A helical minibinder against a J domain-containing protein

The site on this J domain-containing protein poses a problem of mixed chemistry. Hydrophobic side chains lie among acidic and basic ones, across helices, strands and loops, so a binder must cover nonpolar surface while accommodating charges of both signs. The binder here is a two-helix protein of 71 residues. Every structure and binding effect described is a computational prediction rather than a measurement.

Target sequence: MSKSLYDTLEVSESASQDDIKKSYRKLARKYHPDVNKQKEAEEKFKEINAAYEILSDPQKRAQYDQFGDSMFGGQNFHDFARSQGGAAGLDEILSQIFGGLGGFNSGFGGGFGGNFRGGFSGFSGGGFGGFSEDLDIQARLSIPFDLAILGGEHTVSLNGETIKFKIPAGISEGKSIRVRGKGHKGKGGNGDLLLKISVLPSEKYERDGDDLVCDFDVPLGVALFGGKVTVPTLHKEVTLKIPQNTKNAQKFRIKELGAKNLKSGQMGDLYLRANVILPSVDSLSAELVQKLKDELLDKDS

Starting binder: MTEDERLYAFVKFLYRLTFADYERYRRRYERLKRMGASFKARRREKYLVRRSEFYLRELEDMMEDLERRMQ

Backbone model:
């Protein structure tokens, strides 16, 4: 009988969310690698963190209660916990699968499926093997946002072979790249590898057609009186002249620093959205603060 | 249970966990919008929503591919 997540956290299956949290804190403190240097503590700590990731969220807990260990594909919880890497959680697993890092093996290599990265590549490809006239391999490839904009060399691993190919600058979601001769082997020669590209979102940039948008900080003094701000962009560093009375959320257009249009070859633009940074009142002299109150608060009162 | 069926169960599990996170991030983002939070204050939540949508789409595609292989 497999050890349940509830057993791992030493709580009942009917435990409240508060009970789960309290037990997690106690166990995490007991087995924390800074405090407990035993080898068993490291594995236990990873198991405790994995159990808490699921049981601390009511929706994830409901999924576990409904499906039990079957949601791990027949693996026991211990193997799943080892693949999670303790503090890693769901975001780390998804990042390893889709984030362009090529399925980092440290948390997942000993876990579910054994060859998940290899299986994932074959799974994404849709597998047309066995029919001699269709030797092409179709696969999905997730790439980082910056690589999609800048382009460059990228590698994938397929059937133990490392395959290099070039990502065209400005490639958009859903476009395909053909890598000749890297499909299934056949009597008359090899088929091709067809890679359908998915682009991971960026926290910093948003893409609108060929145009890019990102935020940049503008000190209040520069926003009020004008000045220069240096902004690192994907393509190059830019020094932007900020006019007097620049408003929060004001956009500044910089030509040809967006994404390349694959059809026309023309560059889109970059729009920089100003985030005006207010200084802390505590950082200002008492004299200045009083003058600001007189001009900005009392005048409007 | 076949290898494909086990992999399908695992992908479906990841989908359900990711959907729970997506719903939580979406609700937090909408709350910030209703409160009038600035675009800067909402940026992290907007990113988390968009990233979760990306993962959900990829996991759906994986499930569809596995369903075809298991026919």
């Amino acid at each position: 009988m497999s050890k349940s997540l509830y057993d791992t956290l030493e709580v009942s299956e009917s435990a409240s969310q508060d009970d789960i949290k309290k037990s997690y804190r106690k166990l995490a403190r007991k087995y924390h690698p800074d405090v407990n240097k035993q080898k068993e503590a490291e594995e236990k700590f990873k198991e405790i963190n994995a159990a808490y990731e699921i049981l601390s969220d009511p929706q994830k807990r409901a999924q576990y209660d409904q499906f039990g260990d079957s949601m791990f594909g027949g693996q026991n919880f211990h193997d799943f916990a080892r693949s999670q890497g303790g503090a890693a959680g769901l975001d780390e697993i998804l990042s390893q699968i889709f984030g362009g890092l090529g399925g980092f093996n440290s948390g997942f290599g000993g876990g579910f499926g054994g060859n998940f990265r290899g299986g994932f590549s074959g799974f994404s490809g849709g597998g047309f093997g066995g029919f001699s006239e269709d030797l092409d391999i179709q696969a999905r490839l997730s790439i980082p946002f910056d690589l999609a904009i800048l382009g460059g060399e990228h590698t994938v691993s397929l059937n133990g072979e490392t395959i290099k190919f070039k990502i065209p600058a400005g490639i958009s979601e859903g476009k395909s790249i053909r890598v000749r001769g890297k499909g299934h082997k056949g009597k008359g020669g090899n088929g091709d590898l067809l890679l359908k590209i998915s682009v991971l979102p960026s926290e910093k940039y948003e893409r609108d057609g060929d145009d890019l948008v990102c935020d940049f900080d503008v000190p209040l003094g520069v926003a009020l009186f004008g000045g220069k701000v240096t902004v690192p962009t994907l393509h190059k560093e830019v020094t932007l002249k900020i006019p007097q009375n620049t408003k929060n959320a004001q956009k500044f257009r910089i030509k040809e620093l967006g994404a390349k249009n694959l059809k026309s070859g023309q560059m889109g633009d970059l729009y920089l959205r100003a985030n005006v940074i207010l200084p802390s009142v505590d950082s200002l002299s008492a004299e200045l603060v009083q003058k600001l109150k007189d001009e900005l608060l009392d005048k409007d009162s | 249970m076949t290898e494909d069926e086990r992999l399908y169960a695992f992908v479906k599990f990841l989908y359900r966990l990711t959907f729970a996170d997506y719903e939580r991030y979406r609700r937090r983002y909408e709350r910030l919008k209703r409160m009038g939070a600035s675009f800067k204050a909402r940026r992290r939540e907007k990113y988390l929503v968009r990233r979760s949508e990306f993962y959900l789409r990829e996991l759906e595609d994986m499930m569809e591919d596995l369903e075809r292989r298991m026919q």

Each variant is compared with the baseline, the best design up to that point. Edits are always made in the binder.

1. Changing phenylalanine 39 to proline gives a variant predicted to bind more weakly. In the binder's second helix, Phe39 rests against the target's Asp215, Ala249, Arg273 and Asn275, whereas proline only grazes Asp215 and Asn248. The lost packing probably matters in this setting, and proline also lacks the amide hydrogen used in helical hydrogen bonding. The baseline stays.

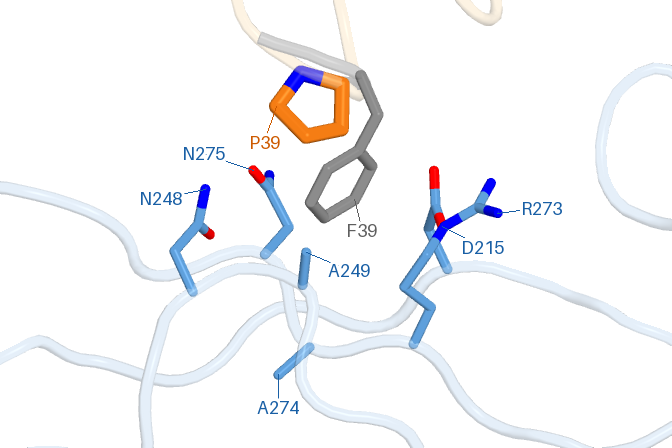
Phenylalanine 39 to proline near the target's Asp215, Arg273 and Asn275, with the old side chain gray, the new one orange and target residues blue. These views use one predicted model apiece and draw its polar contacts as dashes; the text goes by what most predictions agree on, which may be fewer bonds.

2. With arginine 16 to asparagine, tyrosine 47 to lysine and methionine 63 to phenylalanine, predicted affinity is far lower. Arg16, in the first helix, had lain against the target's Gln63 and Phe67, and Tyr47 against its Ser202 and Glu203; Met63 had no stable partner. The variant cannot be placed reliably on the target, and the edits' effects cannot be separated. None is kept.

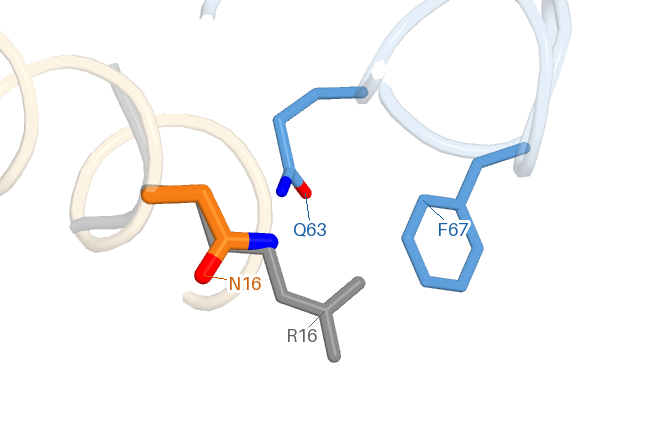
Arginine 16 to asparagine, laid onto the baseline pose beside the target's Gln63 and Phe67.

3. Phenylalanine 54 to glutamine ranks far worse and is discarded. From the second helix, the ring covers the target's Phe98 and the stretch from Ser198 to Pro201. With glutamine, no dependable binding arrangement emerges, which suggests that a polar amide cannot replace the ring on this largely nonpolar patch.

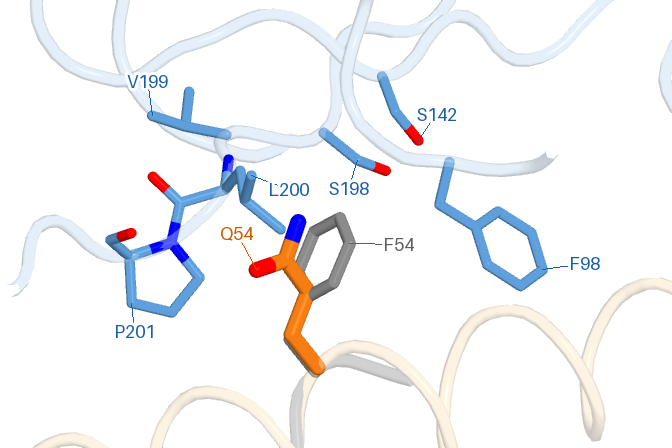
Phenylalanine 54 to glutamine, laid onto the baseline pose by the target's Phe98, Leu200 and Pro201.

4. Together, glutamate 23 to leucine, arginine 44 to histidine and phenylalanine 54 to threonine are expected to reduce affinity sharply. Glu23 had no lasting contact, Arg44 formed a salt bridge with the target's Glu203, and the variant's placement is again uncertain. Losing the ring at 54 could suffice, given variant 3, though the other edits may contribute. The baseline stands.

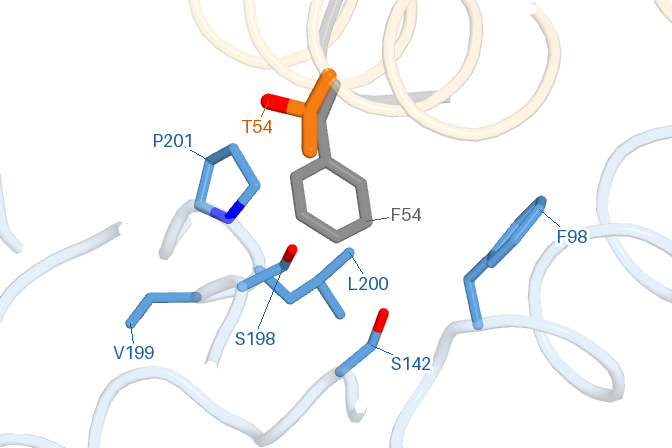
Phenylalanine 54 to threonine, laid onto the baseline pose by the target's Phe98, Val199 and Leu200.

5. Replacing lysine 40 with glycine yields a design predicted to bind more tightly. This second-helix lysine paired with the target's Asp217 and leaned on Asn275, while glycine merely brushes Asn275. The contacts do not explain the gain, but the salt bridge appears dispensable. Gly40 enters the baseline.

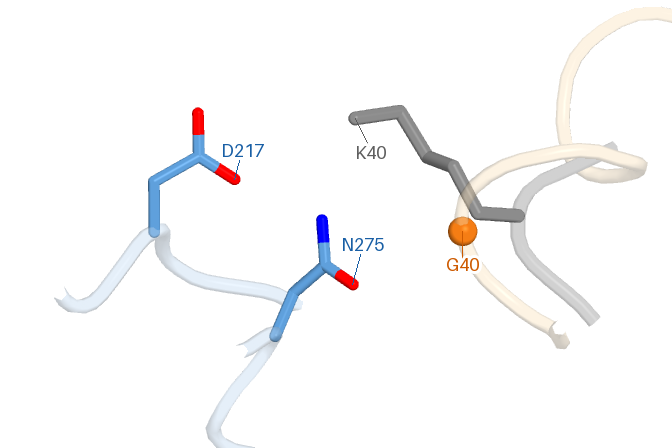
Lysine 40 to glycine beside the target's Asp217 and Asn275.

6. Predicted affinity is higher with glutamate 3 to glutamine, alanine 20 to isoleucine and glutamate 58 to aspartate. Gln3 only skims the target's Gln84, but Ile20 packs against its Gln59 and Lys60, where alanine hardly reached. Glu58 had contacted the target's Phe98 and Ser198 near the like-charged Glu173; Asp58 instead pairs with Arg117. The binder shifts, bringing its Arg6 and Ala9 onto the target's Met71. Fuller packing and better charge pairing may both help, though neither is tested alone. All three edits join the baseline.

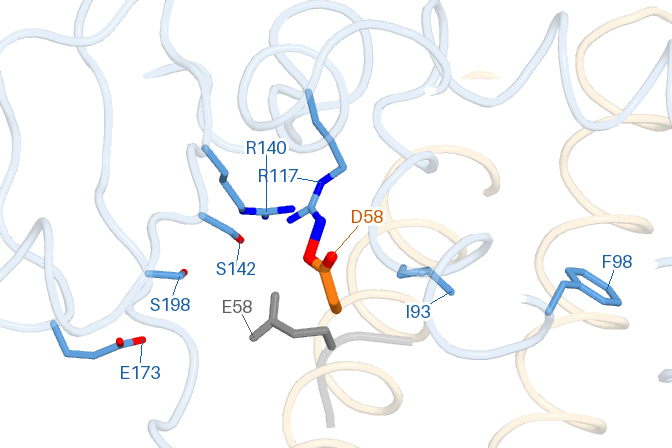
Glutamate 58 to aspartate among the target's Phe98, Arg117, Glu173 and Ser198.

7. Arginine 24 to isoleucine ranks worse. The first-helix arginine formed a salt bridge with the target's Asp57 and a hydrogen bond with Gln59. Isoleucine can make neither, and meets the target's Pro33 in a different pose. Those polar contacts plausibly help position the binder, and the baseline retains Arg24.

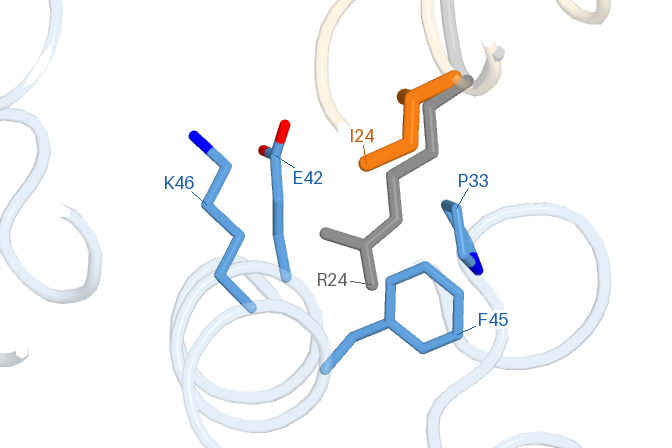
Arginine 24 to isoleucine, with the old binder laid onto the new pose near the target's Pro33 and Phe45.

8. Methionine 62 to glutamate is expected to reduce affinity. Late in the second helix, Met62 lay against the target's Leu90 and Arg117; glutamate instead pairs with Arg140, and the binder's Arg6 and Ala9 leave the target's Met71. Here the new salt bridge seems not to repay the lost packing, so the edit is dropped.

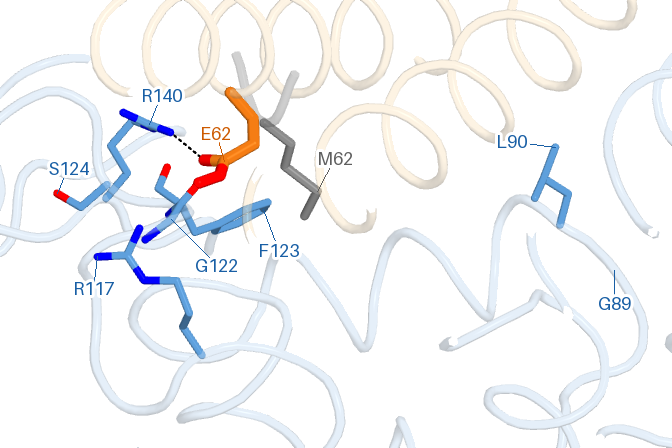
Methionine 62 to glutamate near the target's Leu90, Arg117 and Arg140.

9. A variant with alanine 9 to leucine, arginine 16 to alanine and aspartate 58 to lysine is predicted to bind more weakly. In a shifted pose, Leu9 trades the target's Met71 for a glancing touch on Phe67, Ala16 loses the target's Gln63 and Phe67, and Lys58 cannot pair with its Arg117. Any of these losses might contribute. The baseline is unchanged.

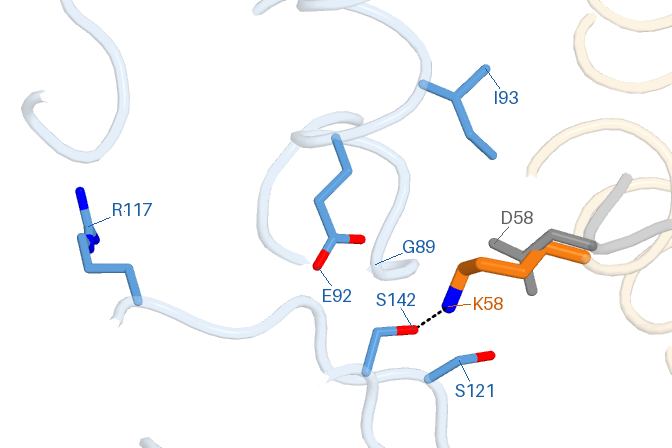
Aspartate 58 to lysine near the target's Arg117 and Ser142.

10. Combining phenylalanine 39 to proline, aspartate 58 to lysine and methionine 62 to glutamate leaves predicted affinity about the same. Pro39 again makes little contact, and Glu62 again pairs with the target's Arg140. Lys58 gives up the target's Arg117 but lies against Ile93 and hydrogen-bonds to the Gly119 backbone. Each edit appeared earlier in a lower-ranking variant, so their effects seem to depend on context. The new Lys58 contacts may compensate, but the baseline is not displaced.

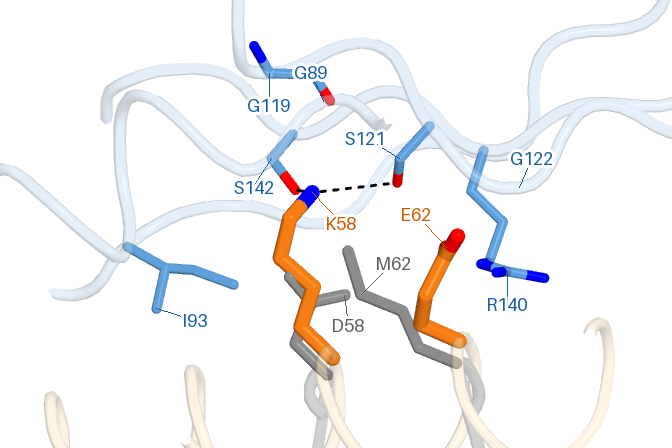
Aspartate 58 to lysine and methionine 62 to glutamate near the target's Ile93, Gly119 and Arg140.

11. With arginine 6 to tyrosine, phenylalanine 10 to asparagine and arginine 50 to methionine, the design ranks far worse. Phe10, in the first helix, nestled in a target cluster including Met71, Phe72, Phe77, Phe80 and Leu90; asparagine retains only Phe80. As the pose shifts, Tyr6 leaves the target's Met71, and Met50 keeps its Pro201 contact but lacks the Glu206 salt bridge. Emptying the hydrophobic cluster is a likely, though unisolated, cause. The edits are set aside.

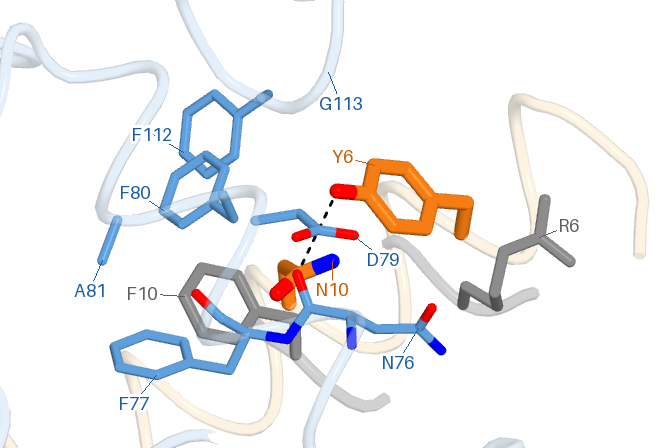
Phenylalanine 10 to asparagine and arginine 6 to tyrosine beside the target's Phe77 and Phe80.

12. Predicted affinity is much lower after arginine 6 to leucine, glycine 40 to tyrosine and arginine 51 to leucine. Leu6 adds the target's Phe80 to its Met71 contact, Tyr40 reaches the target's Asn275, and Leu51 exchanges a hydrogen bond with the target's Gln96 for packing on Phe112 and Pro201. Meanwhile the binder's Phe10 loses the target's Met71 and Gln84. The added nonpolar contacts may come at the expense of the existing fit. The baseline holds.

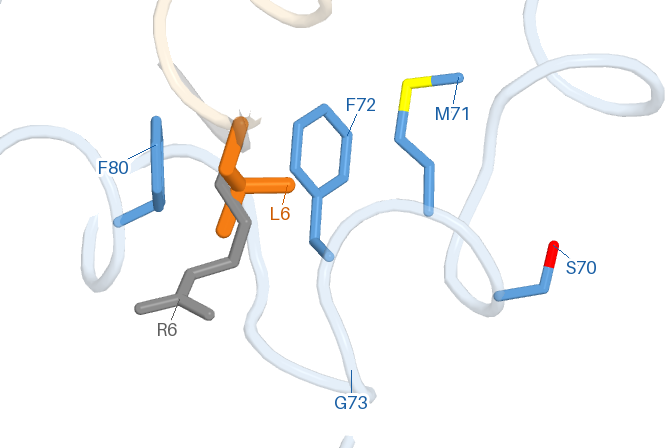
Arginine 6 to leucine beside the target's Met71 and Phe80.

13. Methionine 62 to glutamate, aspartate 65 to glutamate and arginine 69 to lysine together rank worse. The binder shifts, and Glu62 meets the target's Phe120 and pairs with Arg140, while Glu65 loses the salt bridge Asp65 made there. Lys69 sits near the target's like-charged Arg117. The lost Met71 contacts echo variant 8, so Glu62 may account for part of the decline. Nothing is carried forward.

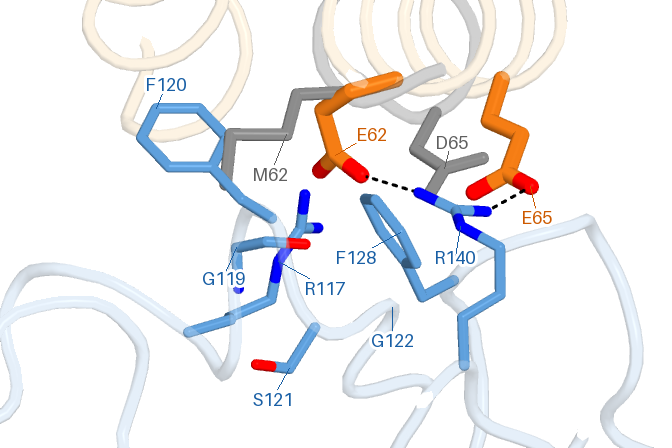
Methionine 62 to glutamate and aspartate 65 to glutamate near the target's Arg117, Phe120 and Arg140.

14. A variant with phenylalanine 10 to methionine, phenylalanine 39 to tyrosine and leucine 59 to isoleucine is predicted to bind far more weakly. Met10 keeps much of the hydrophobic cluster but loses the target's Met71 and Gln84. Tyr39 gains a hydrogen bond to the target's Glu206 while leaving Ala249 and Asn275, and Ile59 preserves the contact with its Ile93. Ring shape may matter at 10, although these modest changes do not fully explain so large a drop. The baseline remains.

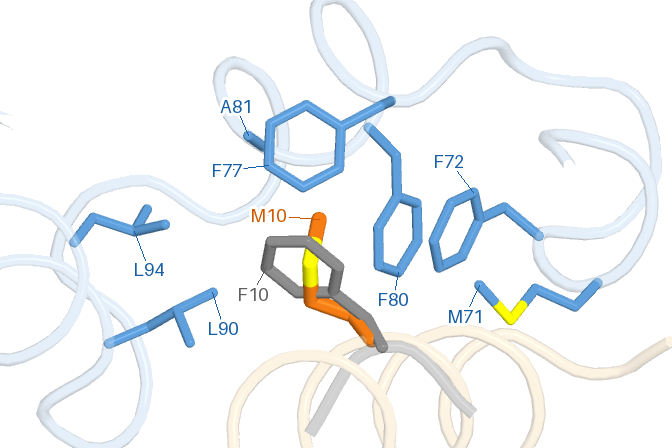
Phenylalanine 10 to methionine among the target's Met71, Phe72, Phe77, Phe80 and Leu90.

The best design overall is variant 6, carrying Gln3, Ile20, Gly40 and Asp58. It ranks better than the start, and its interface is modelled with confidence.

Final binder: MTQDERLYAFVKFLYRLTFIDYERYRRRYERLKRMGASFGARRREKYLVRRSEFYLRDLEDMMEDLERRMQ

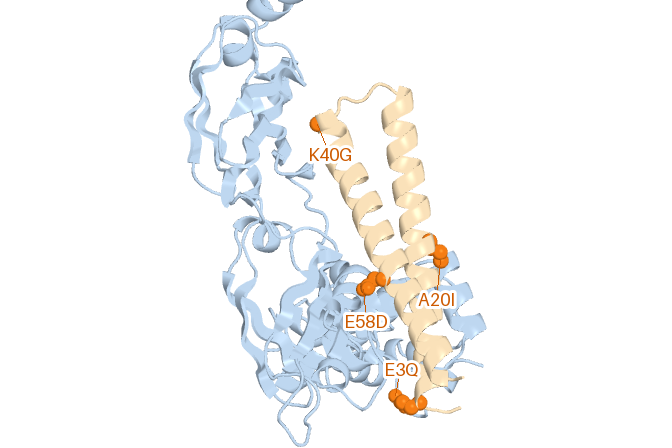
The final complex, with the target pale blue, the binder pale orange and side chains that differ from the start as orange spheres.

The predictions favor a binder with an aromatic anchor on each helix: Phe54 on the target's Ser198 to Pro201 stretch and, on less direct evidence, Phe10 in the cluster around the target's Phe77 and Phe80. Arg24 is favored opposite the target's Asp57 and Gln59. The binder's Phe39 and Met62 provide useful packing, though both can be replaced in one combination. Glycine is preferred to lysine at binder position 40, and Ile20 and Asp58 are supported as part of a set with Gln3. The predictions argue against polar replacements for the anchors, against a nonpolar residue at 24, and against assuming that an extra salt bridge or hydrophobic contact will repay disturbing the existing fit.